The target is a protein from Candidatus Gottesmanbacteria annotated as part of a plasmid stabilization system, and the sequence may cover just one domain. Its site combines helices, strands and loops, and is approached by the CDR2 and CDR3 loops of a nanobody. Structures and shifts in binding all come from computation, not measurement.

Target: MPLILPIGKKIHKQIKKYSLQKKFDKQTKLLILNPNHSSLNLEILEPKHRCVYSFRLDRKFRALCLFDIQKQTIEIIKITVHYQ

Starting nanobody: QVQLVESGGGSVQAGGSLRLSCAASGSTLSEYVVGWFRQAPGKEREGVAALLGRYNVPYYADSVKGRFTVSLDNAKNTVYLQMNSLKPEDTALYYCAAGDDDIDDLLLPERYAYWGQGTQVTVSA

Backbone model:
Amino acid sequence: MPLILPIGKKIHKQIKKYSLQKKFDKQTKLLILNPNHSSLNLEILEPKHRCVYSFRLDRKFRALCLFDIQKQTIEIIKITVHYQ
Amino acid sequence: QVQLVESGGGSVQAGGSLRLSCAASGSTLSEYVVGWFRQAPGKEREGVAALLGRYNVPYYADSVKGRFTVSLDNAKNTVYLQMNSLKPEDTALYYCAAGDDDIDDLLLPERYAYWGQGTQVTVSA
């Protein structure tokens, strides 16, 4: 099971600004325990070799993260509005 | 606080390539989100790609995925947009822009505070 690295101050600020704490906790738990869960909508971003993923927080926001396959760690790097 | 200057625009036939540069002074681009935008005549400015400078992580609009590549050279404080397999519909005035690390819409021009002057890209059939 991968470990989510400590959340940076800028990410904490975004979570607070958009009142996303409960959604963030729920979705990061799913990312660890059941990454195929449909509510997560986990997607790999181009270029795929960088191992950057996007997953849903709610209807409006997504998180971007870096997965380090060697260390089995996930770093949350951005909260952003979902594009379609 | 940051000054941006684009270069590398020009004319090319369809299928060709161009490399745009966005050189920055005043602040290091690794502290910003850098976006590339374009505006064709009579159209609204649209996001093409972005780079999360802190992580050196690119993000692309669907219309350019696989054809365009964004990269950062920290030593030169310059972001590049490599444009391959160019199409006539890629014809536009291209801008680079920089925004704070906490912007929440990577392809929305209104989120970006600093802008370059633009460089013209023309792709002929």

Numbering is sequential along each chain, rather than following an antibody scheme. Binder positions 52–59 lie in CDR2 and 100–108 in CDR3. Each design modifies the running best, initially the starting nanobody, and its changes are dropped unless it takes that place.

Design 1 makes P58W and L108I. P58 rests against target P47, and L108 has no steady contact. Should these changes be adopted, the target is predicted to be held about equally tightly. W58 adds packing and a backbone hydrogen bond with target E46, and I108 reaches target Y83. Contacts lost at target I77 and R50 may cancel these gains.

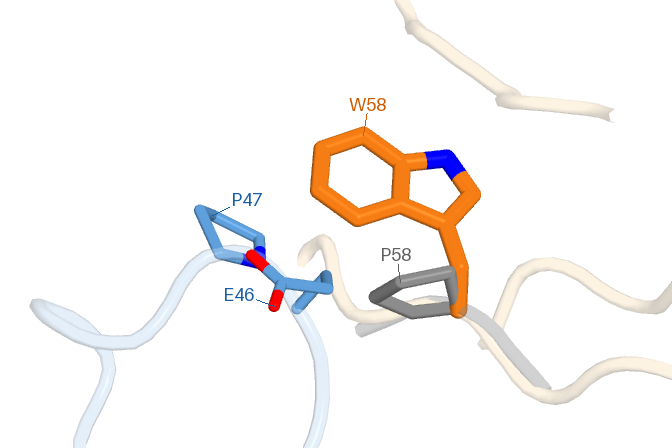
P58W beside target E46 and P47, with the old binder laid onto the new pose; old side chains are gray, new ones orange and target residues blue. Here and below, any dashes link polar atoms that lie close in one sampled model; the discussion ignores those that don't recur across predictions.

Design 2 makes Y55K, D104E and D105G. Y55 lies against target L66 and I77, D104 hydrogen-bonds to target Y18, T80 and V81, and D105 meets target V81 and Y83. Carrying these, the binder is probably far weaker than the running best. No reliable placement emerges. Losing the aromatic ring at 55 or the side chain at 105 could be responsible.

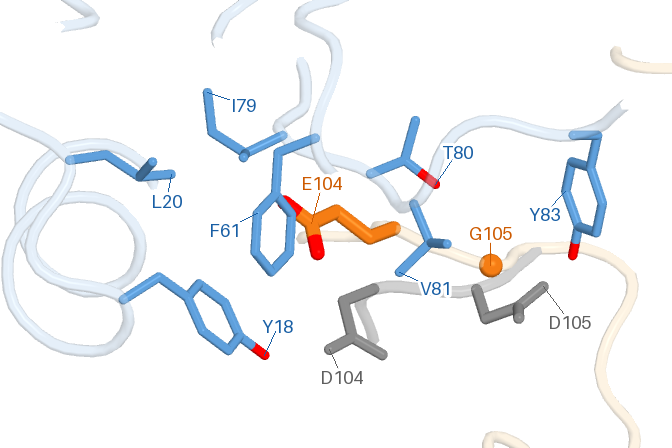
D104E and D105G laid onto the earlier pose, near target Y18, T80, V81 and Y83.

Design 3 makes L106E and L107F. L106 only grazes target L64, K78 and T80, while L107 contacts target Y83. The predicted call: far better, and the new running best. E106 forms a salt bridge with target K78 and a hydrogen bond to T80. Both new residues meet target H82, and Y55 gains a hydrogen bond to target E75. A carboxylate plausibly suits the lysine and threonine better than leucine does, though neither change is tested alone.

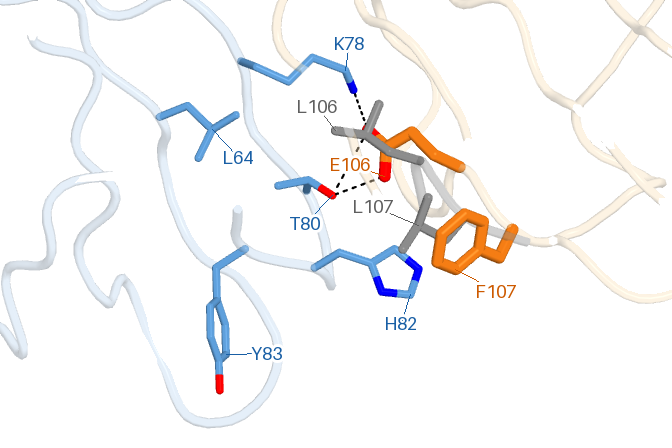
L106E and L107F with target K78, T80, H82 and Y83.

Design 4 makes L52I, V57I and Y59L, at residues touching target K78, V52 and H82, respectively. With these adopted, the target is expected to be held far more weakly. I52 and I57 keep the same partners, and L59 shifts to target Y83. Such modest differences do not explain the drop.

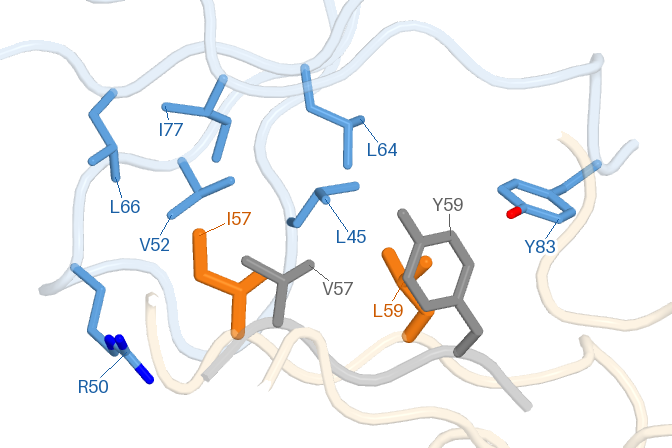
V57I and Y59L among target V52, L64, I77 and Y83.

Design 5 makes N56G, I103A and E106L. N56 and I103 form backbone hydrogen bonds to target R50 and K78, respectively, and E106 supplies the salt bridge to that lysine. This binder is predicted to be much weaker than the running best. Its position is uncertain. Removing the charge pair is a likely cost, and the smaller residues may loosen both loops.

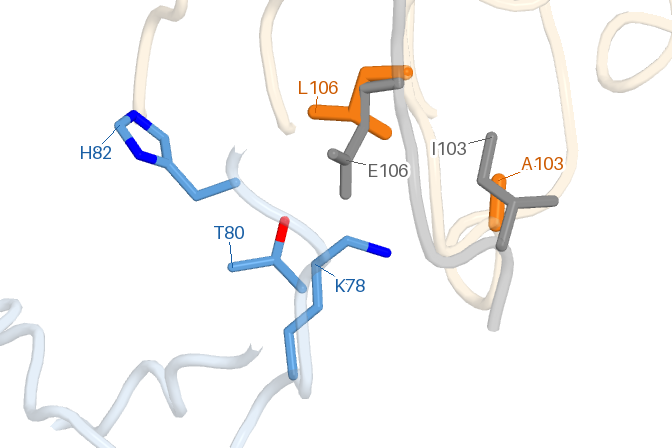
E106L and I103A near target K78, T80 and H82.

Design 6 makes L52R and F107L, where L52 leans on target K78 and F107 on target H82. The computed call: far worse. The complex cannot be modelled with confidence. Arginine beside a target lysine may be repelled, whereas leucine at 107 was already accommodated in the starting nanobody.

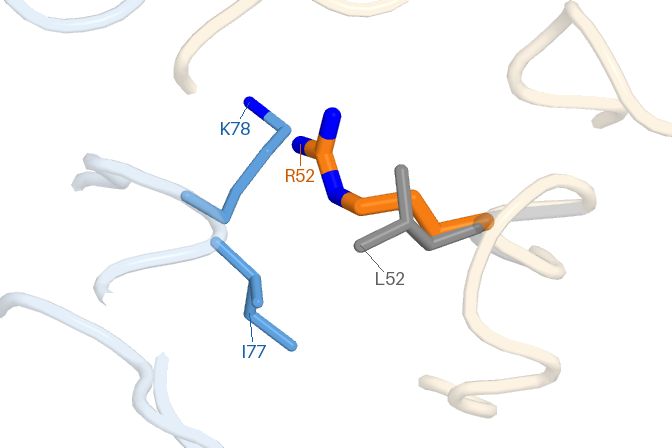
L52R laid onto the earlier pose, beside target I77 and K78.

Design 7 makes Y55T and Y59F. Y55 hydrogen-bonds to target E75 and covers I77, while Y59 touches target H82. Should both be adopted, the predicted hold on the target will be far weaker. F59 spreads across target L64, T80, H82 and Y83. T55 keeps target I77 and gains a backbone bond to R50, but loses E75. That loss may outweigh the broader packing at 59.

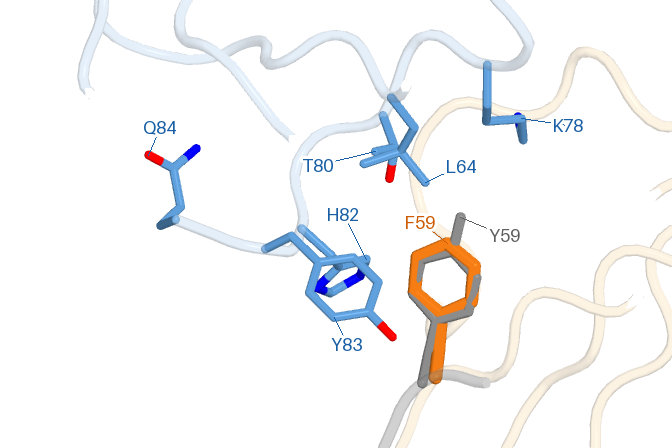
Y59F among target L64, T80, H82 and Y83.

Design 8 makes V57P and D102N. V57 contacts target V52, and D102 lies against target K10 and Q14, with a backbone bond to the latter. Carrying the pair, the binder is expected to be far weaker. No dependable pose results. Proline may distort CDR2, and asparagine removes a negative charge near a target lysine.

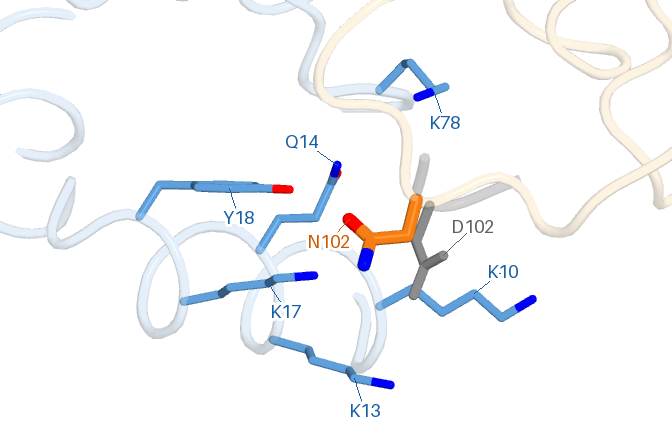
D102N laid onto the earlier pose, near target K10, Q14 and K78.

Design 9 makes Y55L and V57E, replacing the partner of target E75 and I77 and the partner of target V52. The predicted call: much worse. The binder finds no clear position. Leucine cannot supply the tyrosine's hydroxyl, and glutamate probably fits poorly against a nonpolar valine.

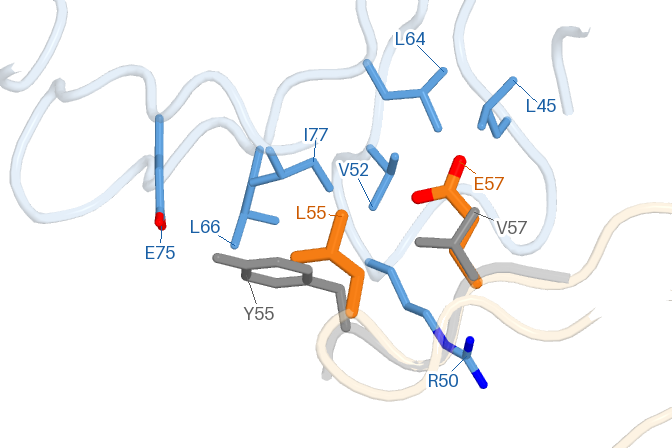
Y55L and V57E laid onto the earlier pose, near target V52, E75 and I77.

Design 10 makes P58T, Y59R and D105E. P58 skims target E46 and Q84, Y59 contacts target H82, and D105 touches target V81 and hydrogen-bonds to H82. With these in place, the target is predicted to be held far less tightly. Placement is again unreliable. A charge at 59 or extra length at 105 may disturb the fit around target H82.

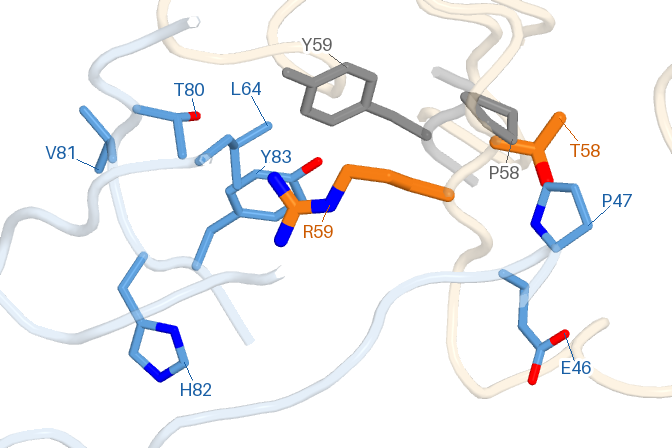
Y59R and P58T near target E46, H82 and Y83.

Design 11 makes L52I, D104Y and E106M. L52 touches target K78, D104 contacts target Y18 and bonds through backbone to T80 and V81, and E106 pairs with target K78 and T80. This binder is probably much weaker than the running best. I52 keeps its partner, Y104 adds packing with target F61, and M106 meets target K78 and Y83. The salt bridge and the bonds to target T80, E75 and H82 disappear, suggesting that added packing does not replace these polar contacts.

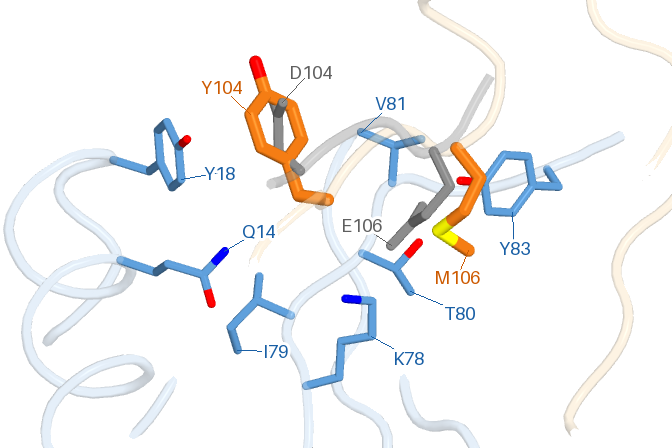
D104Y and E106M with target Y18, K78, T80 and Y83.

Design 12 makes L52M, Y59L and D104E. The old residues touch target K78, target H82, and target Y18, T80 and V81, respectively. The modelled call: better, and all three carry forward. M52 stays against target K78, and L59 spans target H82 and Y83. E104 keeps the backbone bonds, hydrogen-bonds to target Y18 and reaches F61. Its extra length may help here, although the same change accompanied a large loss in design 2.

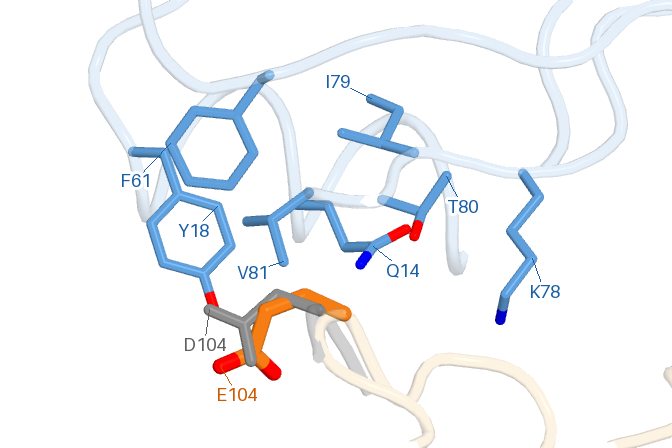
D104E with target Y18, F61, T80 and V81.

Design 13 makes P58F, D105G and F107P. P58 has a backbone bond to target Y83, D105 engages target V81 and H82, and F107 also meets that histidine. Should these be adopted, the target is expected to be held far more weakly. No trustworthy complex emerges. Glycine and proline may both reshape CDR3 and strip its contacts with target H82.

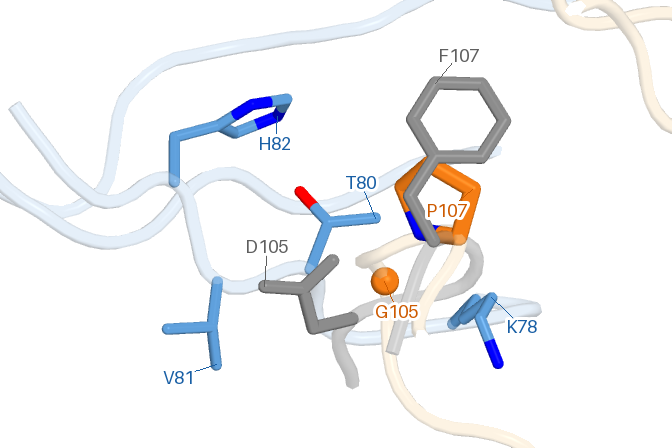
D105G and F107P near target V81 and H82.

Design 14 makes N56G, E104D and E106L. N56 engages target R50, E104 reaches target Y18 and F61, and E106 bonds to target K78 and T80. Carrying these, the binder is predicted to be far weaker. Its pose is unresolved. Since aspartate at 104 was accommodated earlier, suspicion falls on N56G and E106L, both shared with design 5.

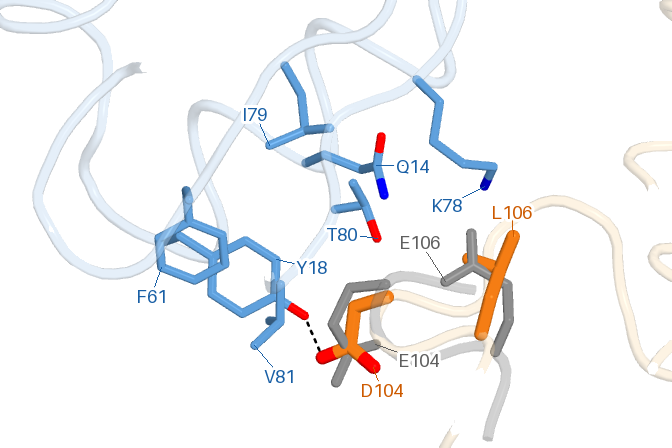
E104D and E106L near target Y18, F61, K78 and T80.

Design 15 makes M52I, V57I and F107L. M52 contacts target K78, V57 target V52 and Y83, and F107 target H82. The predicted call: better, and the new running best. The new residues keep those partners and I52 adds target Y83, although Y55 loses target E75. Closer nonpolar packing may account for the gain. This binder differs from design 4 only by D104E and F107L, so the value of its CDR2 residues appears to depend on CDR3.

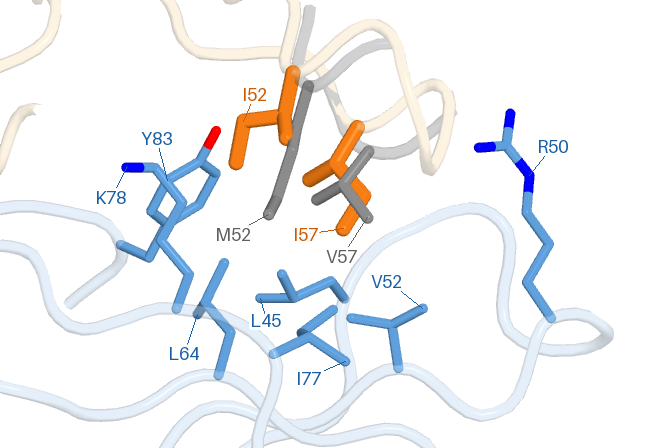
V57I and M52I with target V52, K78 and Y83.

Design 16 makes Y55F, P58S and D100E. Y55 touches target I77 and has a backbone bond to R50, P58 has one to target Y83, and D100 forms a salt bridge with target K10. With these adopted, the computed hold on the target is far weaker. S58 keeps its bond, but F55 retains only target I77, and E100 hardly reaches target K10. The lost polar contacts are a plausible cause.

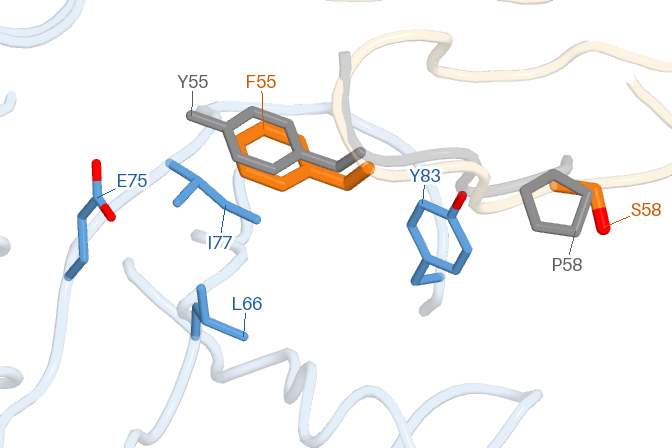
Y55F and P58S near target E75, I77 and Y83.

Design 17 makes V33E in CDR1, with I57M and L107S. V33 brushes target K78, I57 sits against target V52 and Y83, and L107 against target H82. This binder is expected to be much weaker than the running best. It has no credible placement. Serine gives up nonpolar surface, and methionine may fit less snugly than isoleucine, but the effects cannot be separated.

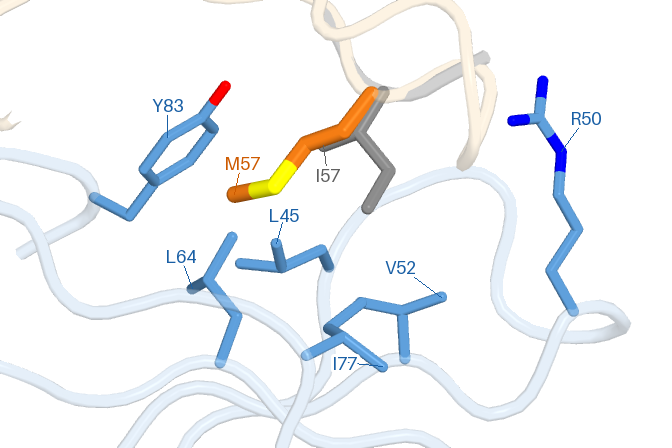
I57M laid onto the earlier pose, near target V52 and Y83.

Design 18 makes Y55L, N56L and L59V. Y55 and N56 form backbone bonds to target R50 and rest against target I77 and R50, respectively, while L59 spans target H82 and Y83. The predicted call: far worse. Most contacts persist, and R54 gains a bond to the backbone of target I77. Packing is lost between position 56 and target R50, and between E106 and target K78, but this only partly explains so large a drop.

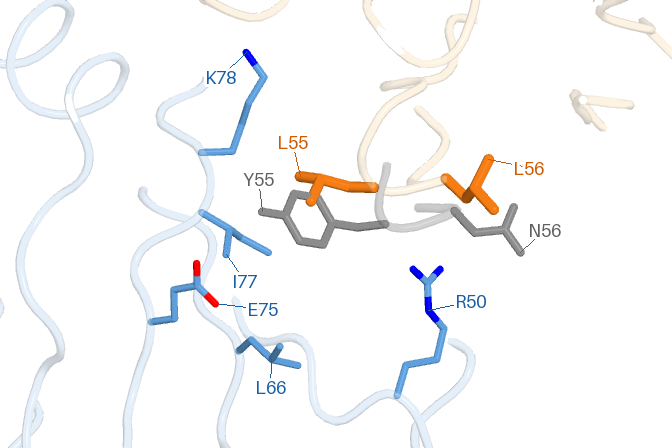
Y55L and N56L near target R50, I77 and K78.

The overall best is design 15, predicted to bind far better than the start, with a confidently modelled interface. It carries L52I, V57I, Y59L, D104E and L106E.

Best design: QVQLVESGGGSVQAGGSLRLSCAASGSTLSEYVVGWFRQAPGKEREGVAALIGRYNIPLYADSVKGRFTVSLDNAKNTVYLQMNSLKPEDTALYYCAAGDDDIEDELLPERYAYWGQGTQVTVSA

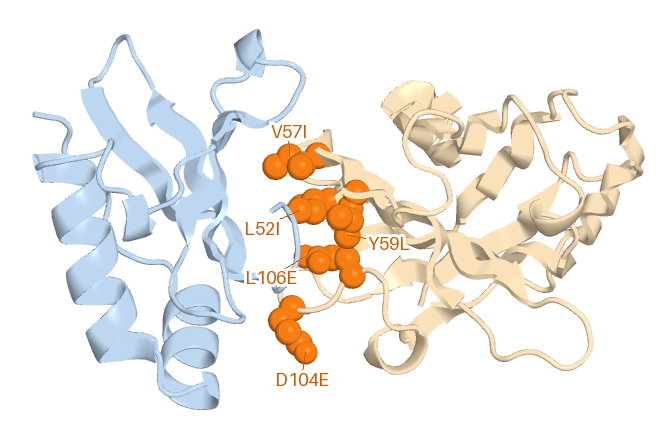
The final complex, with the target pale blue, the binder pale orange and side chains that differ from the start as orange spheres.

The predictions favor an acidic CDR3 with backbone bonds to target Q14, K78, T80 and V81. Glutamate suits position 106, facing target K78 and T80, and position 104, facing target Y18 and F61. Aspartates at 100 and 101 pair with target K10, and aspartate at 105 bonds to target H82. Around target V52, K78, H82 and Y83, the favored side chains are aliphatic: isoleucine at 52 and 57, and leucine at 59 and 107. Y55 and N56 are best retained beside target I77 and R50, since every design replacing either is predicted to be far weaker.

The predictions disfavor charges at 52, 57 or 59, nonpolar residues at 106, and new glycines or prolines in the contact loops. Because every design combines changes, these preferences are inferences, and the residues are best judged as a set.